# Fitting a minibinder to a charged helical site on haloacid dehalogenase

This site on a Burkholderia haloacid dehalogenase posed a mixed chemical problem. Its helices carried many acidic side chains, interspersed with arginines and hydrophobic patches, so a binder had to cover greasy surface while accommodating charges of both signs.

Target sequence: MTNAHLLDMDAILSVPVFFDFLGDLDCDRALDSRDAEPFDAQWMASFDEVDGDPGTAVDRAAVSALREKAFKLAFGAAGNAGVAACVSDDIERIARSRLSGRTDGWPIHVLWHAYRSGRFPC

Starting 66-residue minibinder: MPLKIFEIEIPDKKNPFWPKLRRIFFRSKNNKEAVEAIEKFIKRYKDQLTSEHIKIIEEIKKLLKQ

This is the structural model for those sequences.
Amino acid sequence: MTNAHLLDMDAILSVPVFFDFLGDLDCDRALDSRDAEPFDAQWMASFDEVDGDPGTAVDRAAVSALREKAFKLAFGAAGNAGVAACVSDDIERIARSRLSGRTDGWPIHVLWHAYRSGRFPC
Amino acid sequence: MPLKIFEIEIPDKKNPFWPKLRRIFFRSKNNKEAVEAIEKFIKRYKDQLTSEHIKIIEEIKKLLKQ
């Protein structure tokens, strides 16, 4: 049975207008901002907060499906593969955080909050 | 979906450098731009990359130059 946190994310990402805000993005400027400080260092440090792979084959498959969905939807909205890759990577960070029980970590407070607020994290 | 890099097995999936390396391929128009971006990537993160990271990244550069 798929983890309830991952099912919740899937339902939210599947709302048709969820990624519409990406359509207005200056994609090159946004991607450059993600490589600038302090965001770059914070994003990289988030790997220290979130442990390993999901524990079950079902959870691993669910995370992979969320990444793929997020990539396809973000690409459709932004028209930019770099942005879609960032979104897909962010969704994995968020999903792994939820699976680890980390509801107060940087991926939740910054990344998930940004997407839920209609903003590209950068 | 651009899948060029997704089929390359990058070890240590918990490593933040591999997603960033992958993004180079999604952003680059051709192999020449990818190689140039990879060289900038190595320079930017030189104090954090291990010799094992560099070895794998150099292998990737060789594949792009084929």
């Amino acid at each position: 049975m798929t983890n309830a946190h991952l099912l919740d994310m899937d339902a939210i990402l599947s709302v048709p207008v969820f990624f519409d805000f990406l359509g207005d993005l200056d994609c090159d400027r946004a991607l450059d901002s993600r490589d600038a400080e302090p965001f770059d260092a914070q994003w990289m440090a988030s790997f220290d907060e979130v442990d390993g792979d999901p524990g079950t084959a079902v959870d691993r498959a669910a995370v992979s499906a969320l990444r793929e969905k997020a990539f396809k939807l973000a690409f459709g909205a932004a028209g930019n593969a770099g942005v879609a890759a960032c979104v897909s990577d962010d969704i994995e960070r968020i999903a792994r955080s939820r699976l680890s029980g980390r509801t107060d970590g940087w991926p939740i407070h910054v990344l998930w909050h940004a997407y839920r607020s209609g903003r590209f994290p950068c | 979906m651009p899948l060029k890099i997704f089929e390359i097995e990058i070890p240590d999936k918990k490593n933040p450098f591999w997603p960033k390396l992958r993004r180079i391929f999604f952003r680059s128009k051709n192999n020449k731009e990818a190689v140039e971006a990879i060289e900038k990537f190595i320079k930017r993160y030189k104090d954090q990359l291990t010799s094992e990271h560099i070895k794998i990244i150099e292998e990737i550069k060789k594949l792009l130059k084929q």

All structures and outcomes here were computed rather than measured, and real binding may differ. Mutations always refer to the binder, and each variant was compared with its parent, the best design up to that point.

## Binder helix 2 and the preceding loop

The takeaway for F26M+R27Y was that predicted binding deteriorated sharply. In the parent, F26 rested against target F71, A81 and A85. Binder R27 formed salt bridges with target D28 and D32, hydrogen-bonded to the D28 backbone and touched L31. The variant could not be placed reliably. Losing the ring at 26 or the charge at 27 may have mattered, but the effects could not be separated.

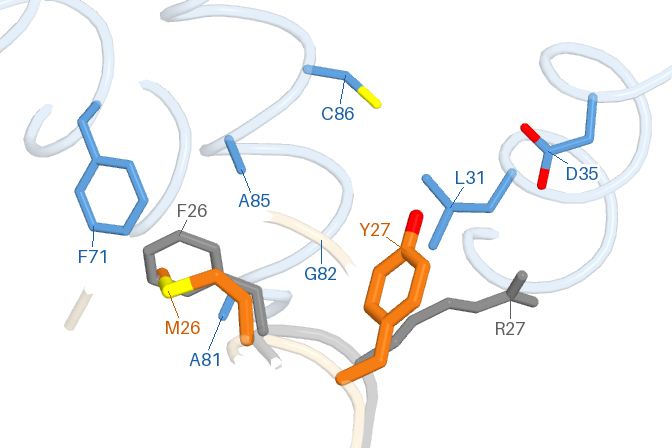
F26M+R27Y near target L31, D35, F71 and A85, with old side chains in gray, new ones in orange and target residues in blue. Dashes in these pictures mark polar contacts in a single prediction; a bond that most other predictions lack is treated as absent in the text.

The model estimated that K14D+F26Y boosted binding, and this variant became the parent. Binder K14 had lain against target D51 and G52, whereas D14 formed salt bridges with target R93 and R96. Binder Y26 kept the phenylalanine's partners. The new charge pairing was a plausible cause, although neither mutation was tried alone.

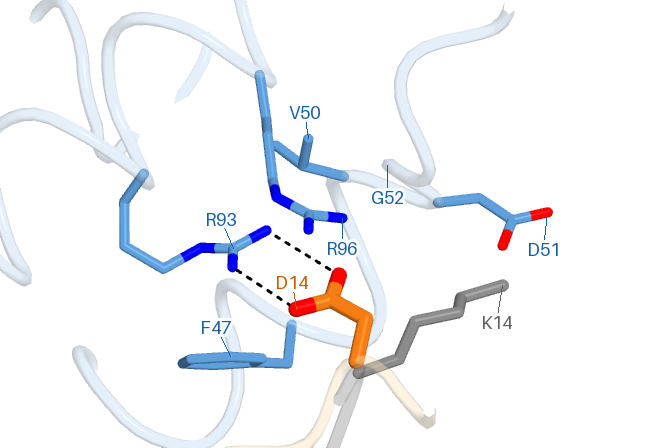
K14D with target D51, G52, R93 and R96.

Once R23Q was in the sequence, computed affinity was higher, and the mutation was kept. The arginine had paired with target D89 and touched W43 and C86, but it also sat near the positive target R34. Glutamine hydrogen-bonded to target D89 and fitted against A85 and C86. A neutral amide probably relieved the repulsion while still giving the carboxylate a partner.

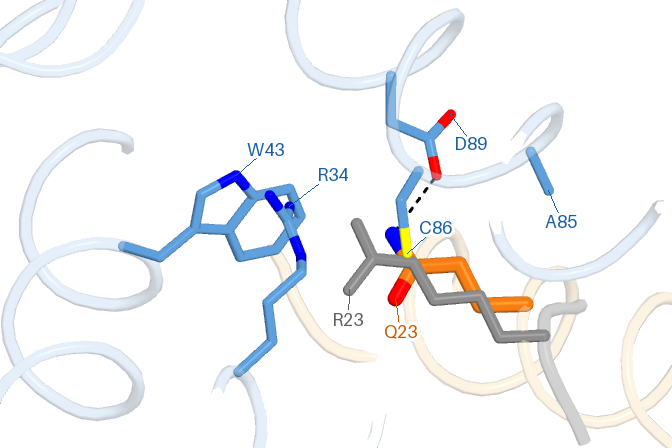
R23Q among target R34, W43, A85, C86 and D89.

Carrying R27K, the binder was predicted to bind less well than the parent. Lysine still touched target L31, but it paired with D35 and gave up the links to D28 and D32. Arginine's broad guanidinium group can engage several acceptors at once, which may explain why the same charge was not enough.

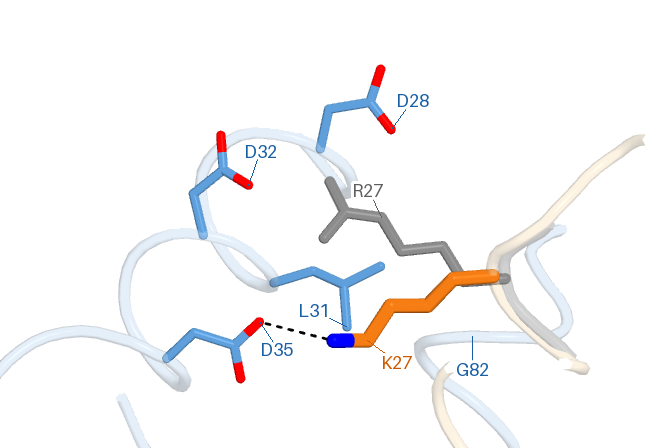
R27K with target D28, L31, D32 and D35.

## The target's aromatic patches

For P19L+N30S, the upshot was that modelled binding held steady, and neither mutation was adopted from this variant. Binder L19 kept proline's contacts with target W43 and F47 and also reached D89, while binder Q23 lost touch with target A85. Binder position 30 made no lasting contact in either form.

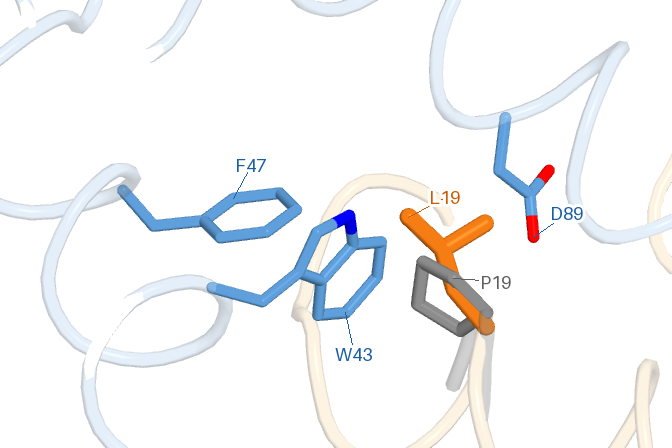
P19L beside target W43, F47 and D89.

By the model's estimate, Y26K diminished binding. Lysine lay against the same target residues as tyrosine, F71, A81 and A85, so the partners alone did not explain the loss. A flexible, charged chain probably suited this nonpolar patch less well than a flat ring.

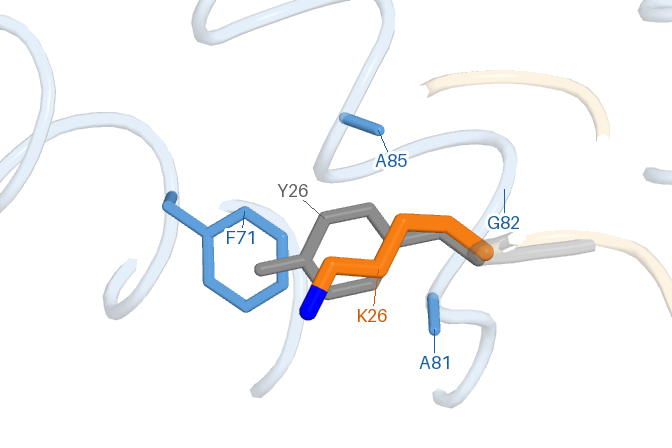
Y26K with target F71, A81, G82 and A85.

With M1S+P19L+H53Q in place, expected affinity rose, and all three mutations were carried forward. Binder L19 again added target D89 to its contacts with W43 and F47, while binder positions 1 and 53 had no stable partners before or after. This time binder Q23 stayed against target A85. Because P19L+N30S had been neutral, the gain could not be assigned to leucine alone.

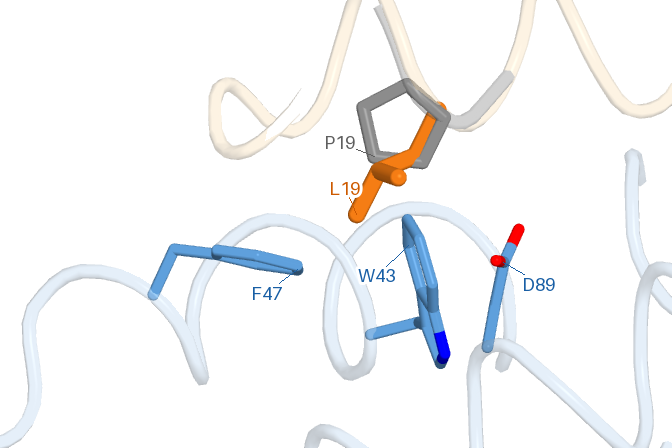
P19L with target W43, F47 and D89.

## The binder's periphery and the polar centre

A binder bearing D47E was about level with the parent in predicted binding, so the parent stayed. Neither acid at this helix 3 position engaged the target consistently, and the extra methylene presumably had little to act on.

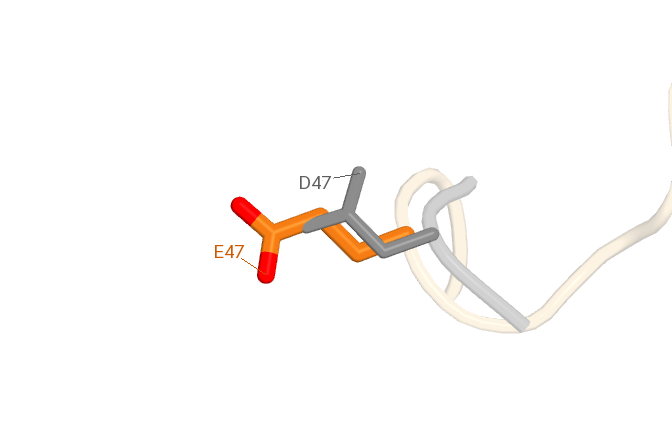
D47E, with no target residue near enough to draw.

The verdict on Q23M was that computed binding deteriorated. Methionine touched target L31, G82 and C86 but lost glutamine's hydrogen bond to D89. Contacts made by binder R44 and Y45 shifted too. Together with R23Q, this suggested that position 23 benefited from a side chain that was both uncharged and able to donate a hydrogen bond.

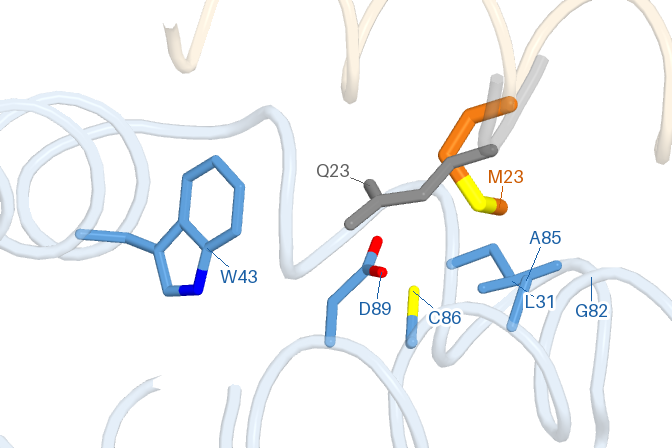
Q23M among target L31, G82, C86 and D89.

## Around target M44, D35 and D40, and outlying binder sites

The model indicated that F6Q+F17H left binding essentially unchanged, and the pair was not kept. Binder H17 leaned on target M44 as phenylalanine had, suggesting that this spot tolerated a more polar ring. Binder position 6, in helix 1, had no persistent contact either way.

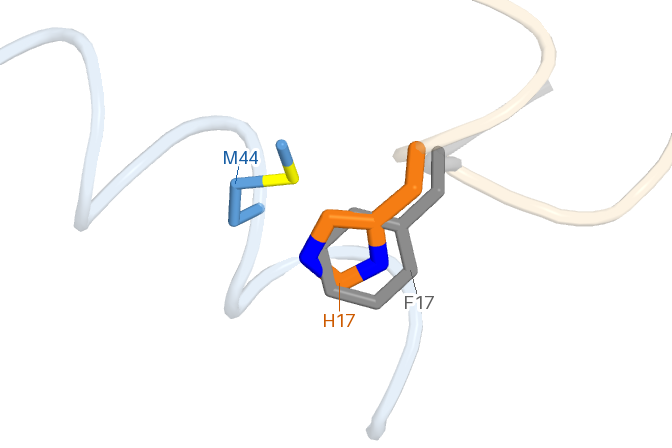
F17H beside target M44.

Once K20T+Y26M+R27E was introduced, predicted affinity was far lower, and no dependable bound arrangement emerged. In the parent, K20 had bridged target D35 and D40 while lying along W43 and M44. The variant removed that charge, took the ring from position 26 and put an acid where binder R27 had faced target D28 and D32. Any of these could have contributed.

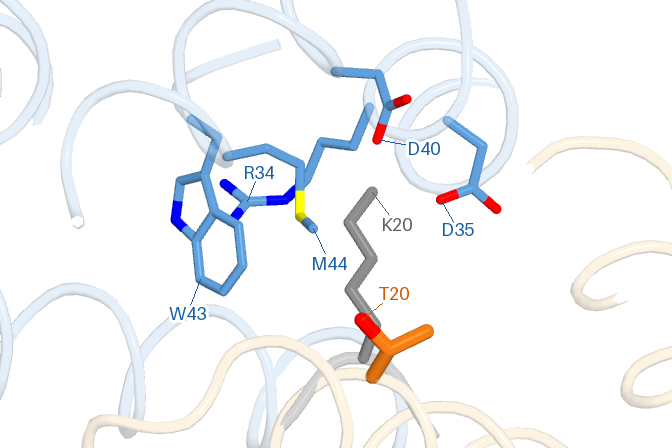
K20T, with the variant overlaid on the parent's pose, near target D35, D40, W43 and M44.

Carrying F6Q+L63E, the binder roughly matched the parent in modelled binding and did not replace it. Neither position, in helices 1 and 4, held on to the target before or after. Binder R22 lost its salt bridge to target D89, and binder Q23 its contact with target A85, at no evident cost.

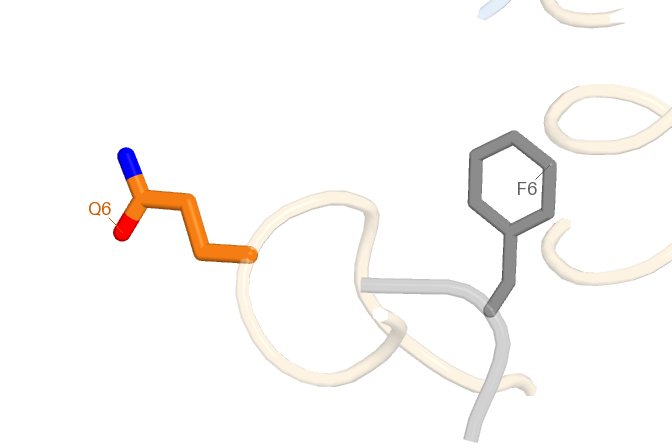
F6Q, with the parent overlaid on the variant's pose and no target residue near enough to draw.

The takeaway for L3N+R44K+L63E was that predicted binding held steady, leaving the parent in place. Binder R44, in helix 3, had paired with target D35. Lysine instead hydrogen-bonded to that residue's backbone and paired with target D40, so the acidic cluster seemed to offer alternative partners. Binder positions 3 and 63 made no regular contact, and binder R22 again let go of target D89.

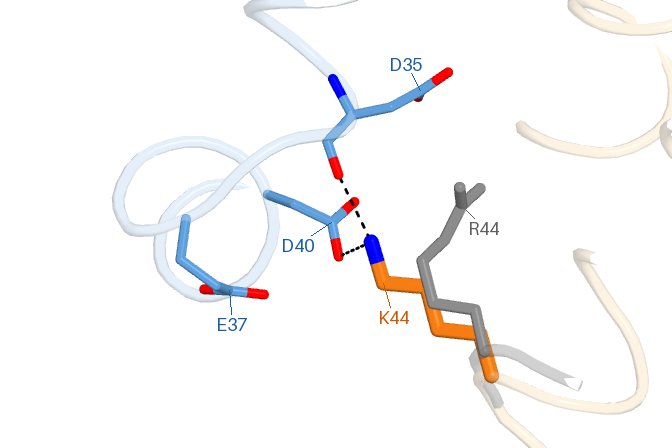
R44K with target D35, E37 and D40.

The model estimated that F6Q alone made little difference to binding, and it was not retained. Neither side chain had a settled target partner. Binder Q23 slipped away from target A85, as it had in several other neutral variants.

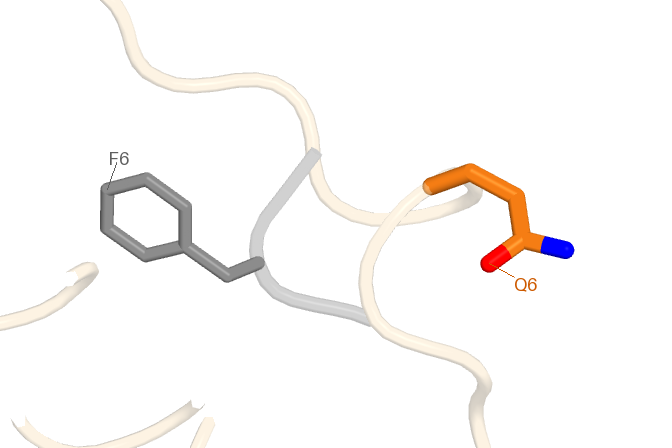
F6Q, with the parent superposed on the new pose and no target residue within drawing range.

## The start of binder helix 2

With P16I in the sequence, expected affinity was lower. Proline had sat against target M44 and F47, and isoleucine reached W43 as well. Meanwhile, binder Q23 and Y45 lost their packing against target A85 and D40, respectively. Proline often suits the first turn of a helix, and a bulkier, branched residue may have disturbed the helix's seating despite the added contact.

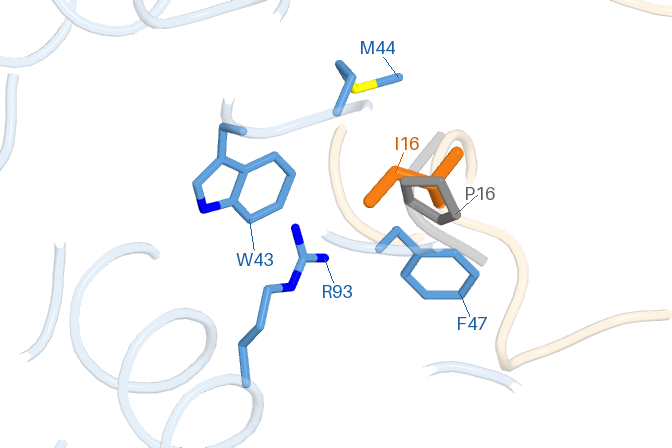
P16I with target W43, M44, F47 and R93.

Bearing P16L+L19V+Y26G, the binder was severely impaired in predicted binding and could not be positioned with confidence. The parent's P16, L19 and Y26 had covered both hydrophobic patches, around target F47 and F71. Glycine removed a ring and tends to destabilize helices, but the accompanying mutations may have shared the blame.

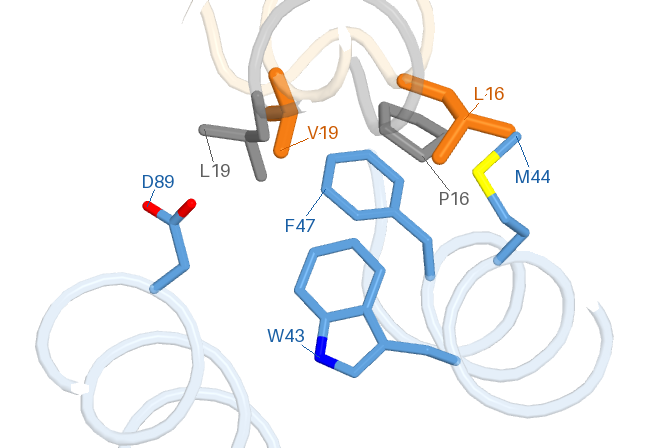
P16L+L19V near target W43, M44, F47 and D89.

For F17H+K46R, the upshot was that computed binding stayed about the same, and the parent was retained. Histidine again preserved the contact with target M44, while binder position 46, in helix 3, found no lasting partner as either lysine or arginine.

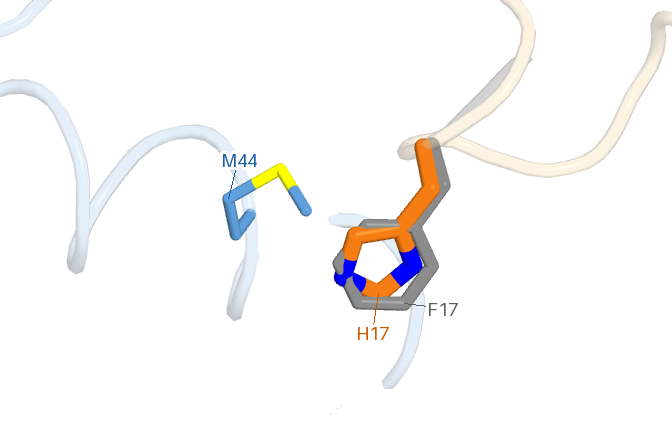
F17H next to target M44.

## The interface as a whole

The best design carried M1S+K14D+P19L+R23Q+F26Y+H53Q. It was predicted to bind far better than the starting design, and its interface was modelled with confidence.

Final sequence: SPLKIFEIEIPDKDNPFWLKLRQIFYRSKNNKEAVEAIEKFIKRYKDQLTSEQIKIIEEIKKLLKQ

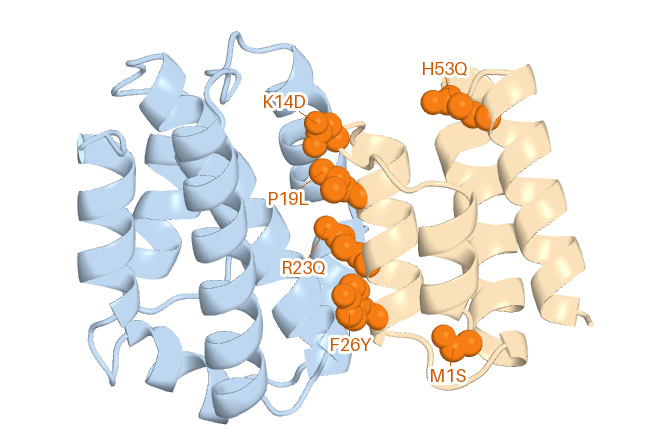
The final complex, with the target in pale blue, the binder in pale orange and side chains that differ from the start as orange spheres.

Binder helix 2 carried most of the interface. The predictions favored proline at 16 against target M44 and F47, and an aromatic ring at 26 against target F71, A81 and A85. They also favored glutamine at 23 as a neutral donor to target D89, and arginine at 27 for target D28 and D32.

The best design also placed an acid at 14 near target R96, leucine at 19 on target W43 and F47, and lysine at 20 between target D35 and D40, although none of these was tested in isolation. Binder R44 and Y45 added contacts to those same acids. Histidine at 17 and lysine at 44 appeared to be tolerated.

The predictions argued against lysine at 26 or 27, arginine or methionine at 23, and isoleucine at 16. Above all, they disfavored removing the ring at 26 while also changing other contact residues on helix 2.